# Substitutions in a minibinder against a DUF7793 domain-containing protein

The target is a DUF7793 domain-containing protein from Flavobacteriales.

Target sequence: MKEVENDFIKFWIEDNILYSQFKKPTDGTIENIKAIIDLRTKISDNKKQYWCYDFNGIKSYDKDARDYAEKNGQEHLAACAAVLNSHISKFILNAFMTLKKPIVPLKGFTKKNEAVNWLNELKKKNEQI

Starting binder sequence: MESDEEIFRRFVSLKTTSEKRKLVKKILEDFPALASFLNIDLDKLVKLFSARIMKRQIKEELQ

Here is the predicted structure of the unmutated complex.
Amino acid sequence: MKEVENDFIKFWIEDNILYSQFKKPTDGTIENIKAIIDLRTKISDNKKQYWCYDFNGIKSYDKDARDYAEKNGQEHLAACAAVLNSHISKFILNAFMTLKKPIVPLKGFTKKNEAVNWLNELKKKNEQI
Amino acid sequence: MESDEEIFRRFVSLKTTSEKRKLVKKILEDFPALASFLNIDLDKLVKLFSARIMKRQIKEELQ
Repeated sequence: MKEVENDFIKFWIEDNILYSQFKKPTDGTIENIKAIIDLRTKISDNKKQYWCYDFNGIKSYDKDARDYAEKNGQEHLAACAAVLNSHISKFILNAFMTLKKPIVPLKGFTKKNEAVNWLNELKKKNEQI
Repeated sequence: MESDEEIFRRFVSLKTTSEKRKLVKKILEDFPALASFLNIDLDKLVKLFSARIMKRQIKEELQ
């Protein structure tokens, strides 16, 4: 399965990178976050994914949605690159991830090609191990 | 709208912690998805900005 989607988000795999794109501005409710995780699980086909995530489509996260994503959102992920539209948001995300040090690496980028390059570097490193 | 370097220079130019907090709070208002995703308190974010600027200044002095 190379593509899955619902009313507000599309996932696809290209050159062994998982991509997502929001189709419209979306609220980060627990229902929507569960739907996103379910779609990602479906397309992942029980394989760890290197995910290029478009951060700009979601407007905010409800507290229960954020908690749900933190607890359940790392399944089938090897790494996540978040594409952001500003340098300051990149700084804030990356500084916090240096403190949090999540098991699934998460790093912010303002350019999609840089995000993809980082994911490919991690994939090469992990395949050598 | 501004580069991260311009924002950090503005942050450094502010003389009081109160002014720095106002700037950082204003920045977070532009990124509600990020703010809610990270659940950052304002004091921690001001400290992160200060630490980033100090690290950049040290790097520039060594190079």

All structures and binding outcomes here are computed predictions, with no experiment behind them.

## Binder helix 3 and its flanking loops

The first mutant, L38V, has a strongly negative predicted effect. In the starting design, binder Leu38 sits in helix 3 against target Ile92, Leu93 and Phe96. With valine there is no reliable model of the complex. A shorter side chain, branched close to the backbone, may fit this hydrophobic patch poorly.

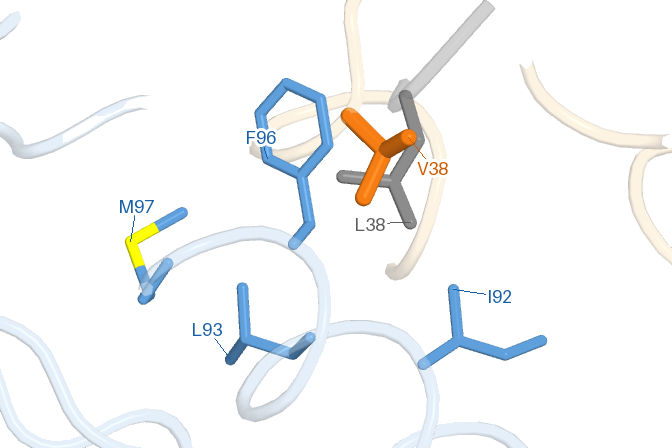
L38V near target Ile92, Leu93, Phe96 and Met97, with the old side chain gray, the new one orange and target residues blue. Each close-up shows one of several predicted models, with close polar atoms joined by dashes; only those that persist from model to model count as bonds in the text.

V24L/F31R is predicted to be beneficial and becomes the best design so far. In binder helix 2, Leu24 reaches target Ile92, where valine had no stable contact. In the following loop, Phe31 lay against target Ser86, Ile88 and Ser89, whereas Arg31 hydrogen-bonds to Ser89. The backbone of binder Leu38 also gains a hydrogen bond to target Arg66. Added hydrophobic reach and a polar partner for serine could both help, but their contributions cannot be separated.

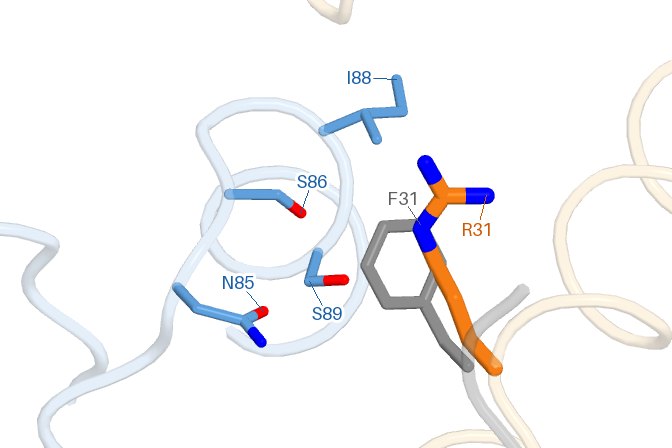
F31R with target Asn85, Ser86, Ile88 and Ser89.

With S36G/F37A, both in helix 3, predicted affinity falls sharply. Binder Ser36 touched target Ser60 and Tyr61 and hydrogen-bonded to the Tyr61 backbone, while glycine only grazes the surface. Binder Phe37 lay against target Phe55, Tyr61, Leu93 and Met97, of which alanine retains just Phe55. The backbone hydrogen bond from binder Ala33 to target Lys59 also disappears, suggesting that the helix loses its seating.

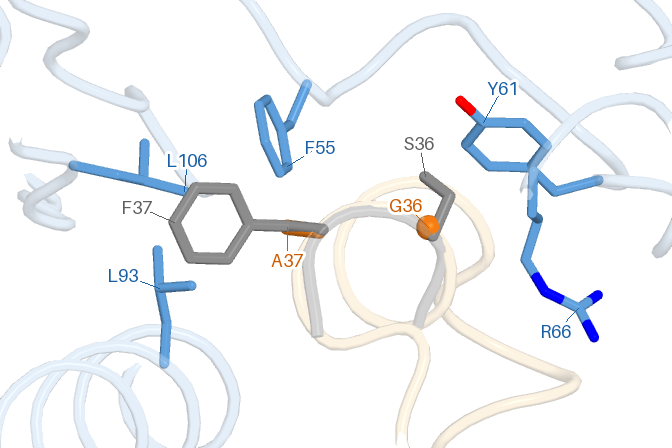
S36G/F37A with target Phe55, Tyr61, Arg66, Leu93 and Leu106, the old binder superposed on the new pose.

Predicted binding is reduced for S18A/F37A. Binder position 18, in helix 2, has no lasting target contact with either residue. Ala37 keeps target Phe55, Tyr61 and its backbone hydrogen bond to Arg66, but cannot reach Leu93 or Met97. The missing ring is the likelier cause.

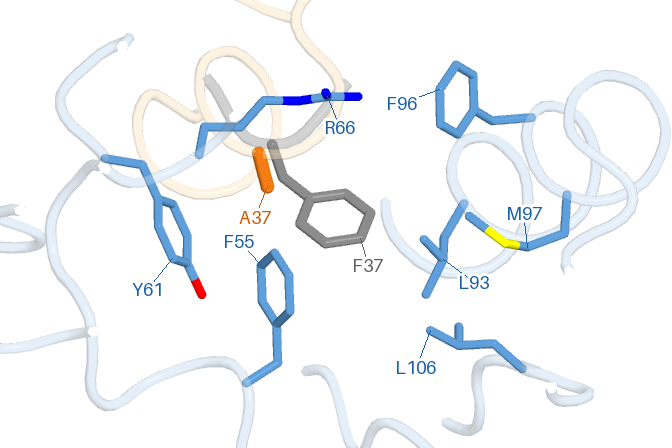
F37A with target Phe55, Tyr61, Arg66, Leu93, Phe96, Met97 and Leu106.

L38V, now on the V24L/F31R background, is predicted to be strongly deleterious. Binder Leu38 here rests on target Phe96 and hydrogen-bonds through its backbone to Arg66. Valine again yields no trustworthy pose, so the carried substitutions do not compensate for it.

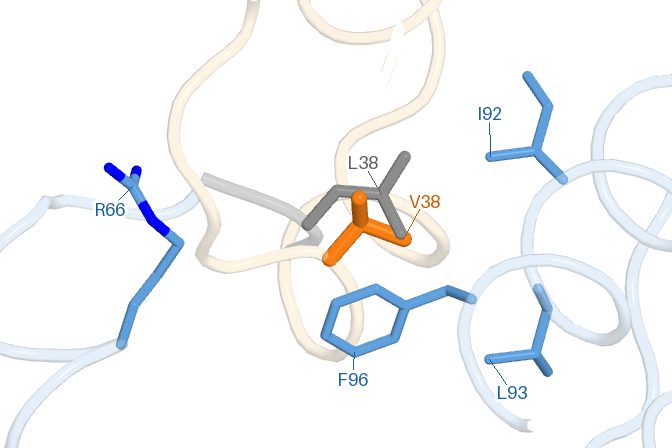
L38V with target Arg66, Ile92, Leu93 and Phe96.

S36M/I40M brings a large fall in predicted affinity. Binder Met36 touches target Phe55 in place of serine's partners, Ser60 and Tyr61, and loses the hydrogen bond to the Tyr61 backbone. In the loop after helix 3, Met40 keeps isoleucine's contact with target Phe96 and adds Leu99 and Lys100. Binder Ala33 loses its bond to target Lys59, so the extra packing may come at the cost of backbone alignment.

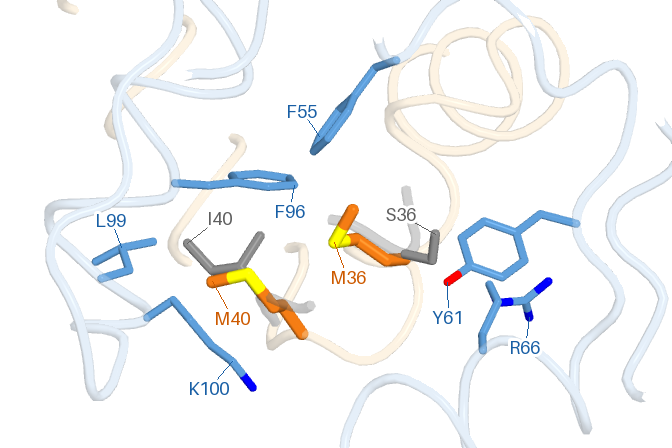
S36M/I40M with target Phe55, Tyr61, Arg66, Phe96, Leu99 and Lys100, the old binder superposed on the new pose.

For L38V/L48V, predicted binding is greatly reduced. In binder helix 4, Val48 keeps leucine's contact with target Leu99 and adds Ala95. Val38 still meets target Phe96, but its backbone bond to Arg66 is gone, as is the bond from binder Ala33 to target Lys59. L38V is highly unfavorable alone, so little can be concluded about position 48.

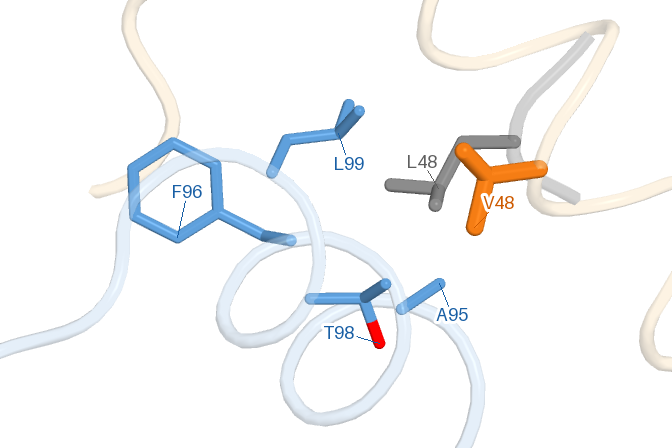
L48V with target Ala95, Phe96, Thr98 and Leu99.

F37A alone has a negative predicted effect. Binder Ala37 again holds target Phe55, Tyr61 and Arg66 while giving up Leu93 and Met97. This isolates the value of the ring, which probably fills the space between the target's loop and helix. The larger loss with S36G/F37A implies that Ser36 contributes too.

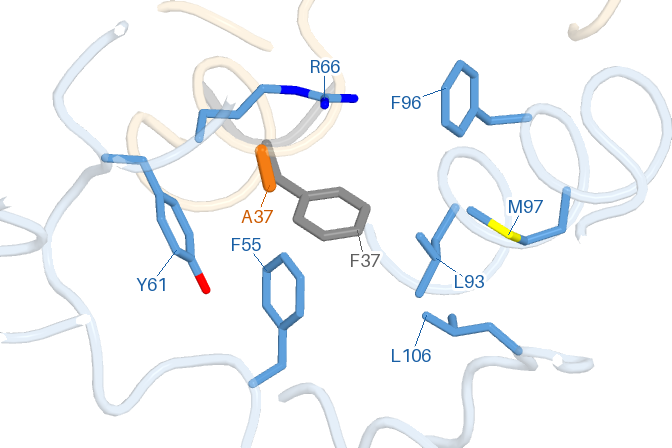
F37A among target Phe55, Tyr61, Arg66, Leu93, Phe96, Met97 and Leu106.

## The target's loop and neighboring helix

The predicted effect of A33F/R52L is strongly negative. Binder Phe33 spreads over target Phe55, Ile58, Ser60 and Tyr61 but lacks alanine's backbone hydrogen bond to Lys59. In binder helix 5, Arg52 touched target Phe91, Asn94 and Ala95, whereas leucine keeps only Ala95. Binder residues 37 and 38 also lose their bonds to target Arg66. The bulky ring may prop helix 3 away from its backbone partners, though R52L could share responsibility.

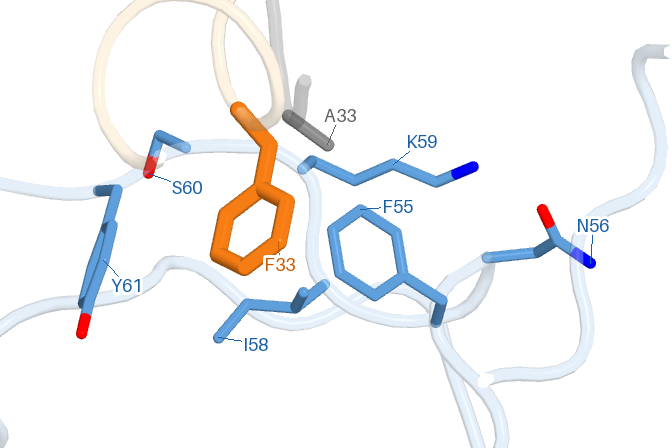
A33F with target Phe55, Asn56, Ile58, Lys59, Ser60 and Tyr61.

R31Y/F37W is predicted to be deleterious. Binder Tyr31 trades arginine's hydrogen bond to target Ser89 for one to Ser86, and lies against Ser86, Ile88 and Ser89. Trp37 retains phenylalanine's contacts and adds target Phe96, while binder Ile53 loses target Phe91. These mostly expanded contacts do not explain the decline, and neither substitution can be singled out.

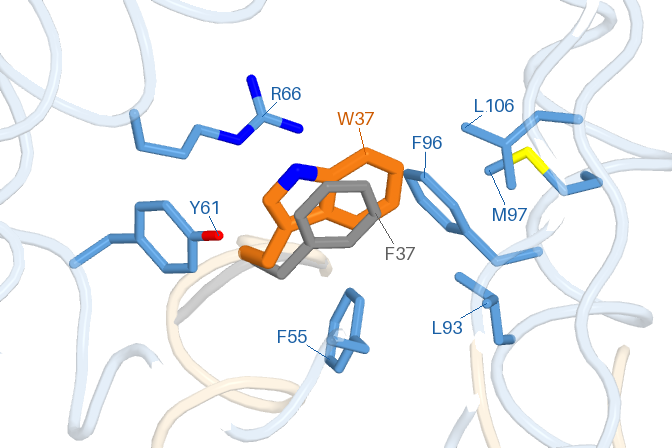
F37W with target Phe55, Tyr61, Arg66, Leu93, Phe96, Met97 and Leu106.

Predicted affinity falls steeply with L34Q/L48F, and the complex cannot be modelled with confidence. Binder Leu34 was nestled against target Phe55, Ser89 and Ile92, and Leu48 against Leu99. A polar amide in the largely hydrophobic site of Leu34 is a plausible cause, although the bigger ring at 48 may also interfere.

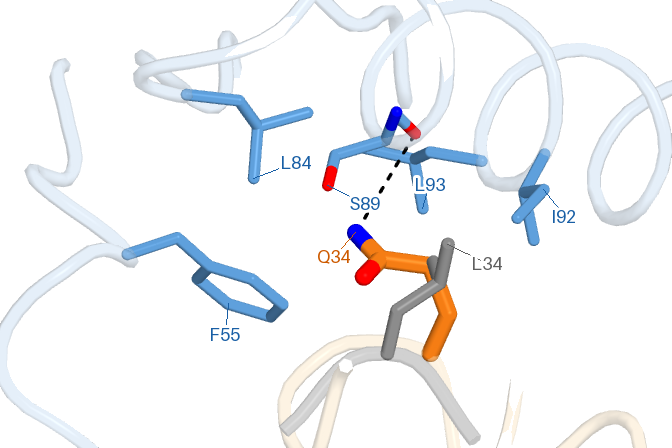
L34Q with target Phe55, Leu84, Ser89, Ile92 and Leu93.

L38V/I53Q greatly reduces predicted binding. In binder helix 5, Gln53 gives up isoleucine's contact with target Phe91. Val38 stays on target Phe96 without its backbone bond to Arg66, and binder Ala33 and Ser36 lose their hydrogen bonds to the target loop. Valine at 38 could account for the entire loss, leaving the effect of Gln53 unknown.

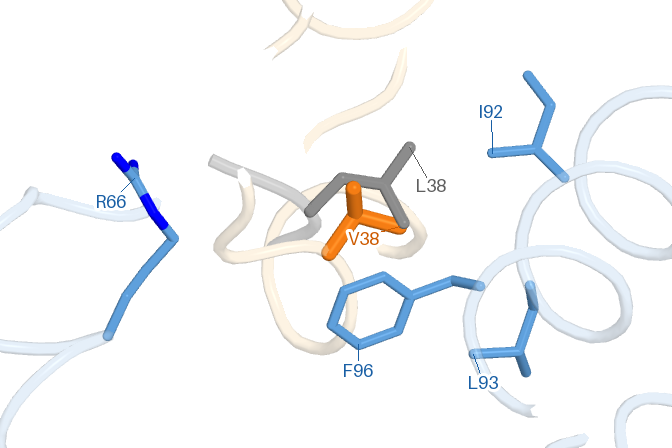
L38V beside target Arg66, Ile92, Leu93 and Phe96.

L38I is predicted to be highly deleterious. Binder Ile38 still touches target Phe96, but its backbone bond to Arg66 and that of binder Ala33 to target Lys59 are lost. Isoleucine matches leucine in size, so shape appears decisive. Like valine, it branches at the beta carbon, which may crowd the backbone at the end of helix 3.

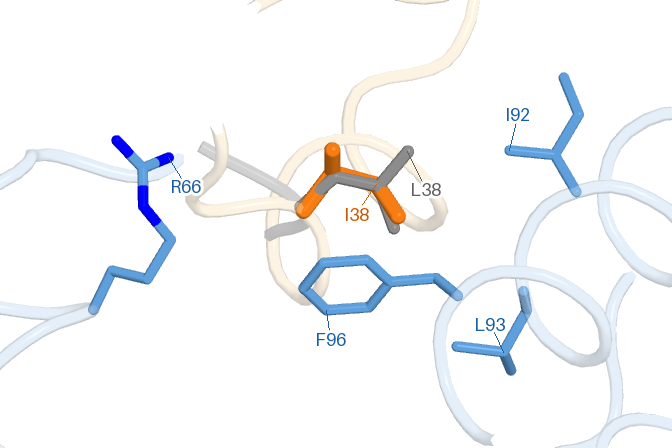
L38I with target Arg66, Ile92, Leu93 and Phe96.

## Around target Phe91 and Tyr61

Predicted affinity rises with L24I/I53K, and both substitutions carry forward. Binder Leu24 touched target Ile92 and Ile53 touched Phe91, yet neither replacement has a steady target contact. Instead, binder Met54 reaches target Phe91, Phe49 reaches Ala95 and Phe8 reaches His87, while binder Leu45, Leu48 and Arg52 lose contacts. The benefit may come from repacking of the binder's helices, but it cannot be assigned to either substitution.

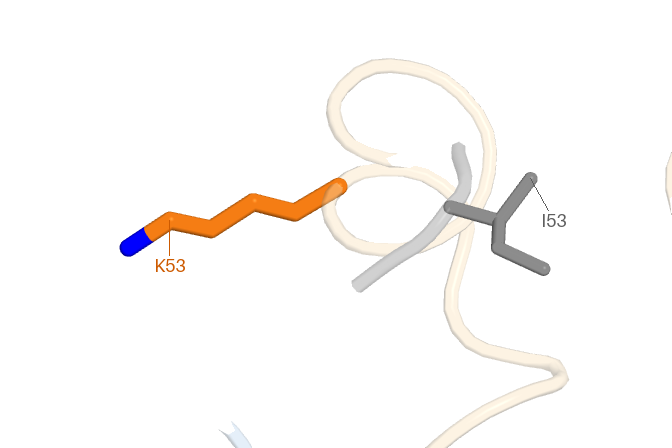
I53K with the old binder superposed on the new pose and no target residue near enough to draw.

The predicted effect of P32W/I58L is negative. At the start of binder helix 3, tryptophan merely brushes target Lys59 and Ser60, as proline did. In helix 5, Leu58 keeps isoleucine's contact with target Phe91. The clearer change is in helix 1, where binder Phe8 loses target His87, Ile88 and Phe91, which suggests an indirect disturbance of the helical bundle.

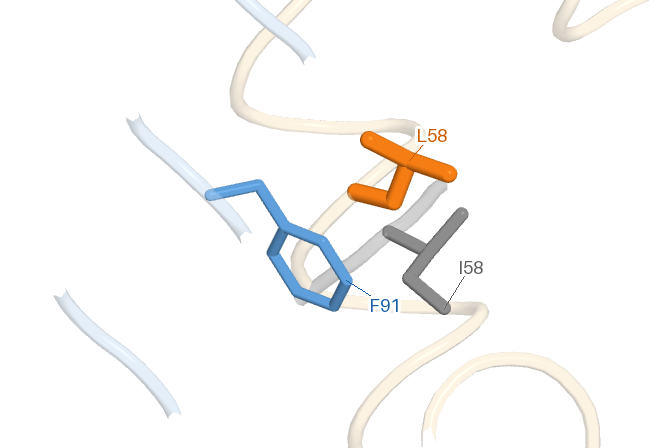
I58L with target Phe91.

S36G/F37A, made on the L24I/I53K design, sharply lowers predicted affinity. Binder Gly36 loses the hydrogen bond to target Tyr61, and Ala37 makes only faint contact with Leu93 and Met97. Binder Ala33 and Leu34 also let go of target Lys59 and Phe55, respectively. The rearranged interface apparently still depends on helix 3.

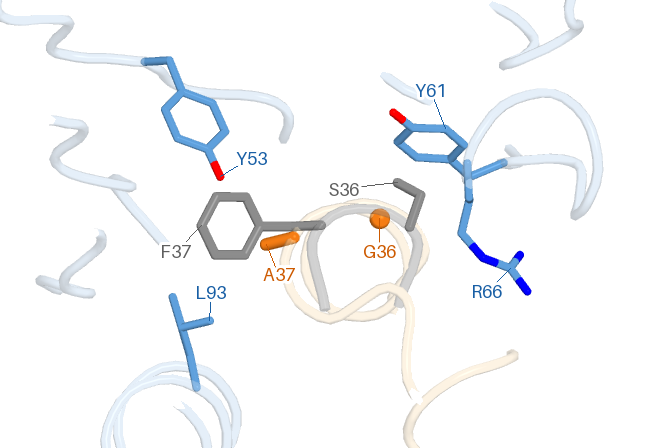
S36G/F37A with target Tyr53, Tyr61, Arg66 and Leu93, the old binder superposed on the new pose.

Predicted binding is reduced with S36G/Q57E. Binder Gly36 again lacks serine's hydrogen bond and packing at target Tyr61. In helix 5, Glu57 touches target Phe91 as glutamine did, but nearby binder Glu61 loses its salt bridge to target Lys90. Either change could matter. The loss is milder than with S36G/F37A, consistent with Phe37 still anchoring the helix.

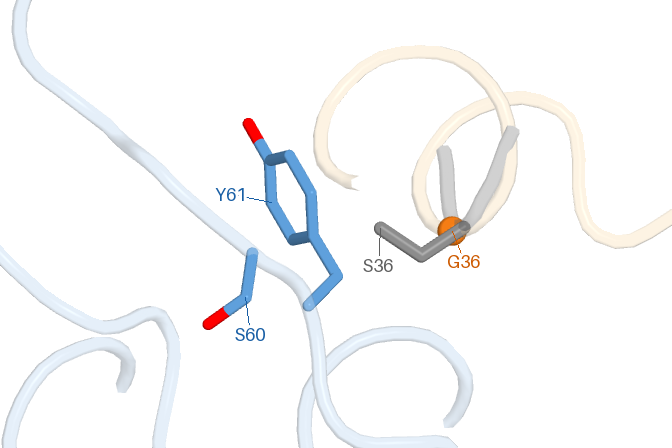
S36G with target Ser60 and Tyr61.

## Binder helix 4

F49M improves predicted binding and becomes the best design so far. Binder Phe49 lay against target Phe91, Ile92 and Ala95. Methionine keeps Phe91 and Ile92, and binder Leu45 regains its own contact with Ile92. The slimmer, flexible side chain probably lets helix 4 settle more comfortably against the target helix.

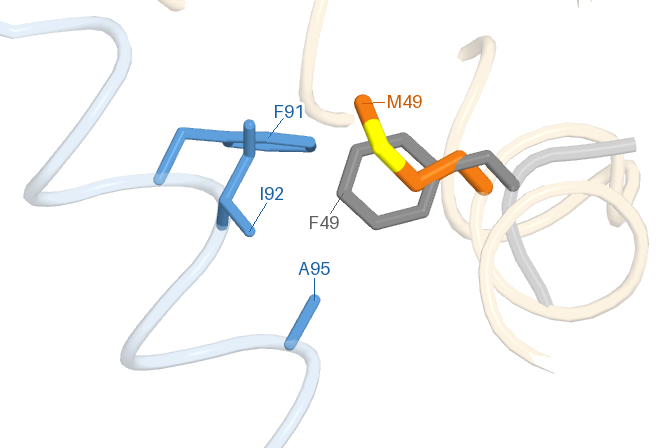
F49M with target Phe91, Ile92 and Ala95.

K44E is predicted to be neutral and is not carried forward. Binder Lys44 touches target Leu99, whereas glutamate has no persistent contact. Tolerance of both the lost contact and the reversed charge suggests that this position is peripheral.

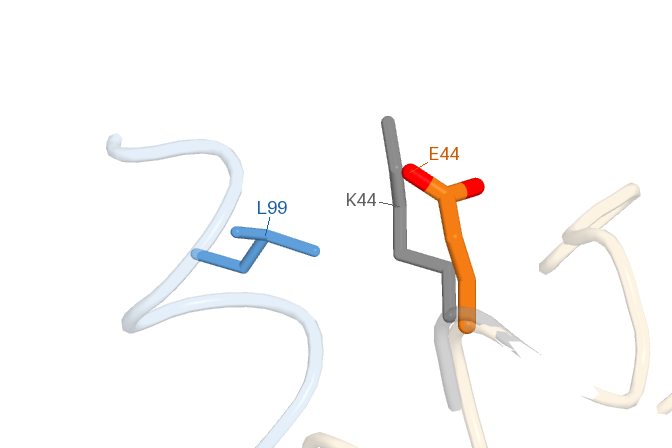
K44E with target Leu99.

## What this target wants from a binder

The best design overall is the F49M mutant, which differs from the start by V24I/F31R/F49M/I53K. Its predicted binding is greatly improved, and its interface is modelled with confidence.

Final binder sequence: MESDEEIFRRFVSLKTTSEKRKLIKKILEDRPALASFLNIDLDKLVKLMSARKMKRQIKEELQ

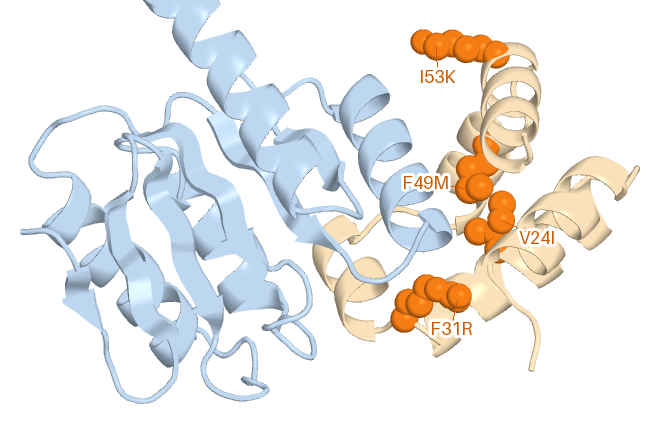
The final complex, with the target pale blue, the binder pale orange and side chains that differ from the start as orange spheres.

The predictions favor a binder helix that combines hydrophobic packing with precise backbone placement. The clearest preferences are Phe37, against target Phe55, Tyr61, Leu93 and Met97, and Leu38, against target Phe96. Around them, hydrogen bonds join binder Ala33 to target Lys59, Ser36 to the Tyr61 backbone, and the backbones of residues 37 and 38 to Arg66. Paired substitutions also support, less directly, a small residue at 33, a hydrophobic one at 34 and serine at 36.

On the target helix, the predictions favor flexible hydrophobic packing, with methionine preferred to phenylalanine at binder position 49. Binder Phe8, Met54, Gln57 and Ile58 help surround target Phe91, and Glu61 pairs with target Lys90. Arg31, which ends up against target Ile88, is worth keeping along with Ile24 and Lys53, though none was tested alone.

The predictions argue against beta-branched residues at binder position 38, alanine at 37, and any change that breaks the hydrogen bonds along helix 3. Extra bulk that adds contacts, as at 33, 37 or 40, appears only in mutants with reduced predicted binding.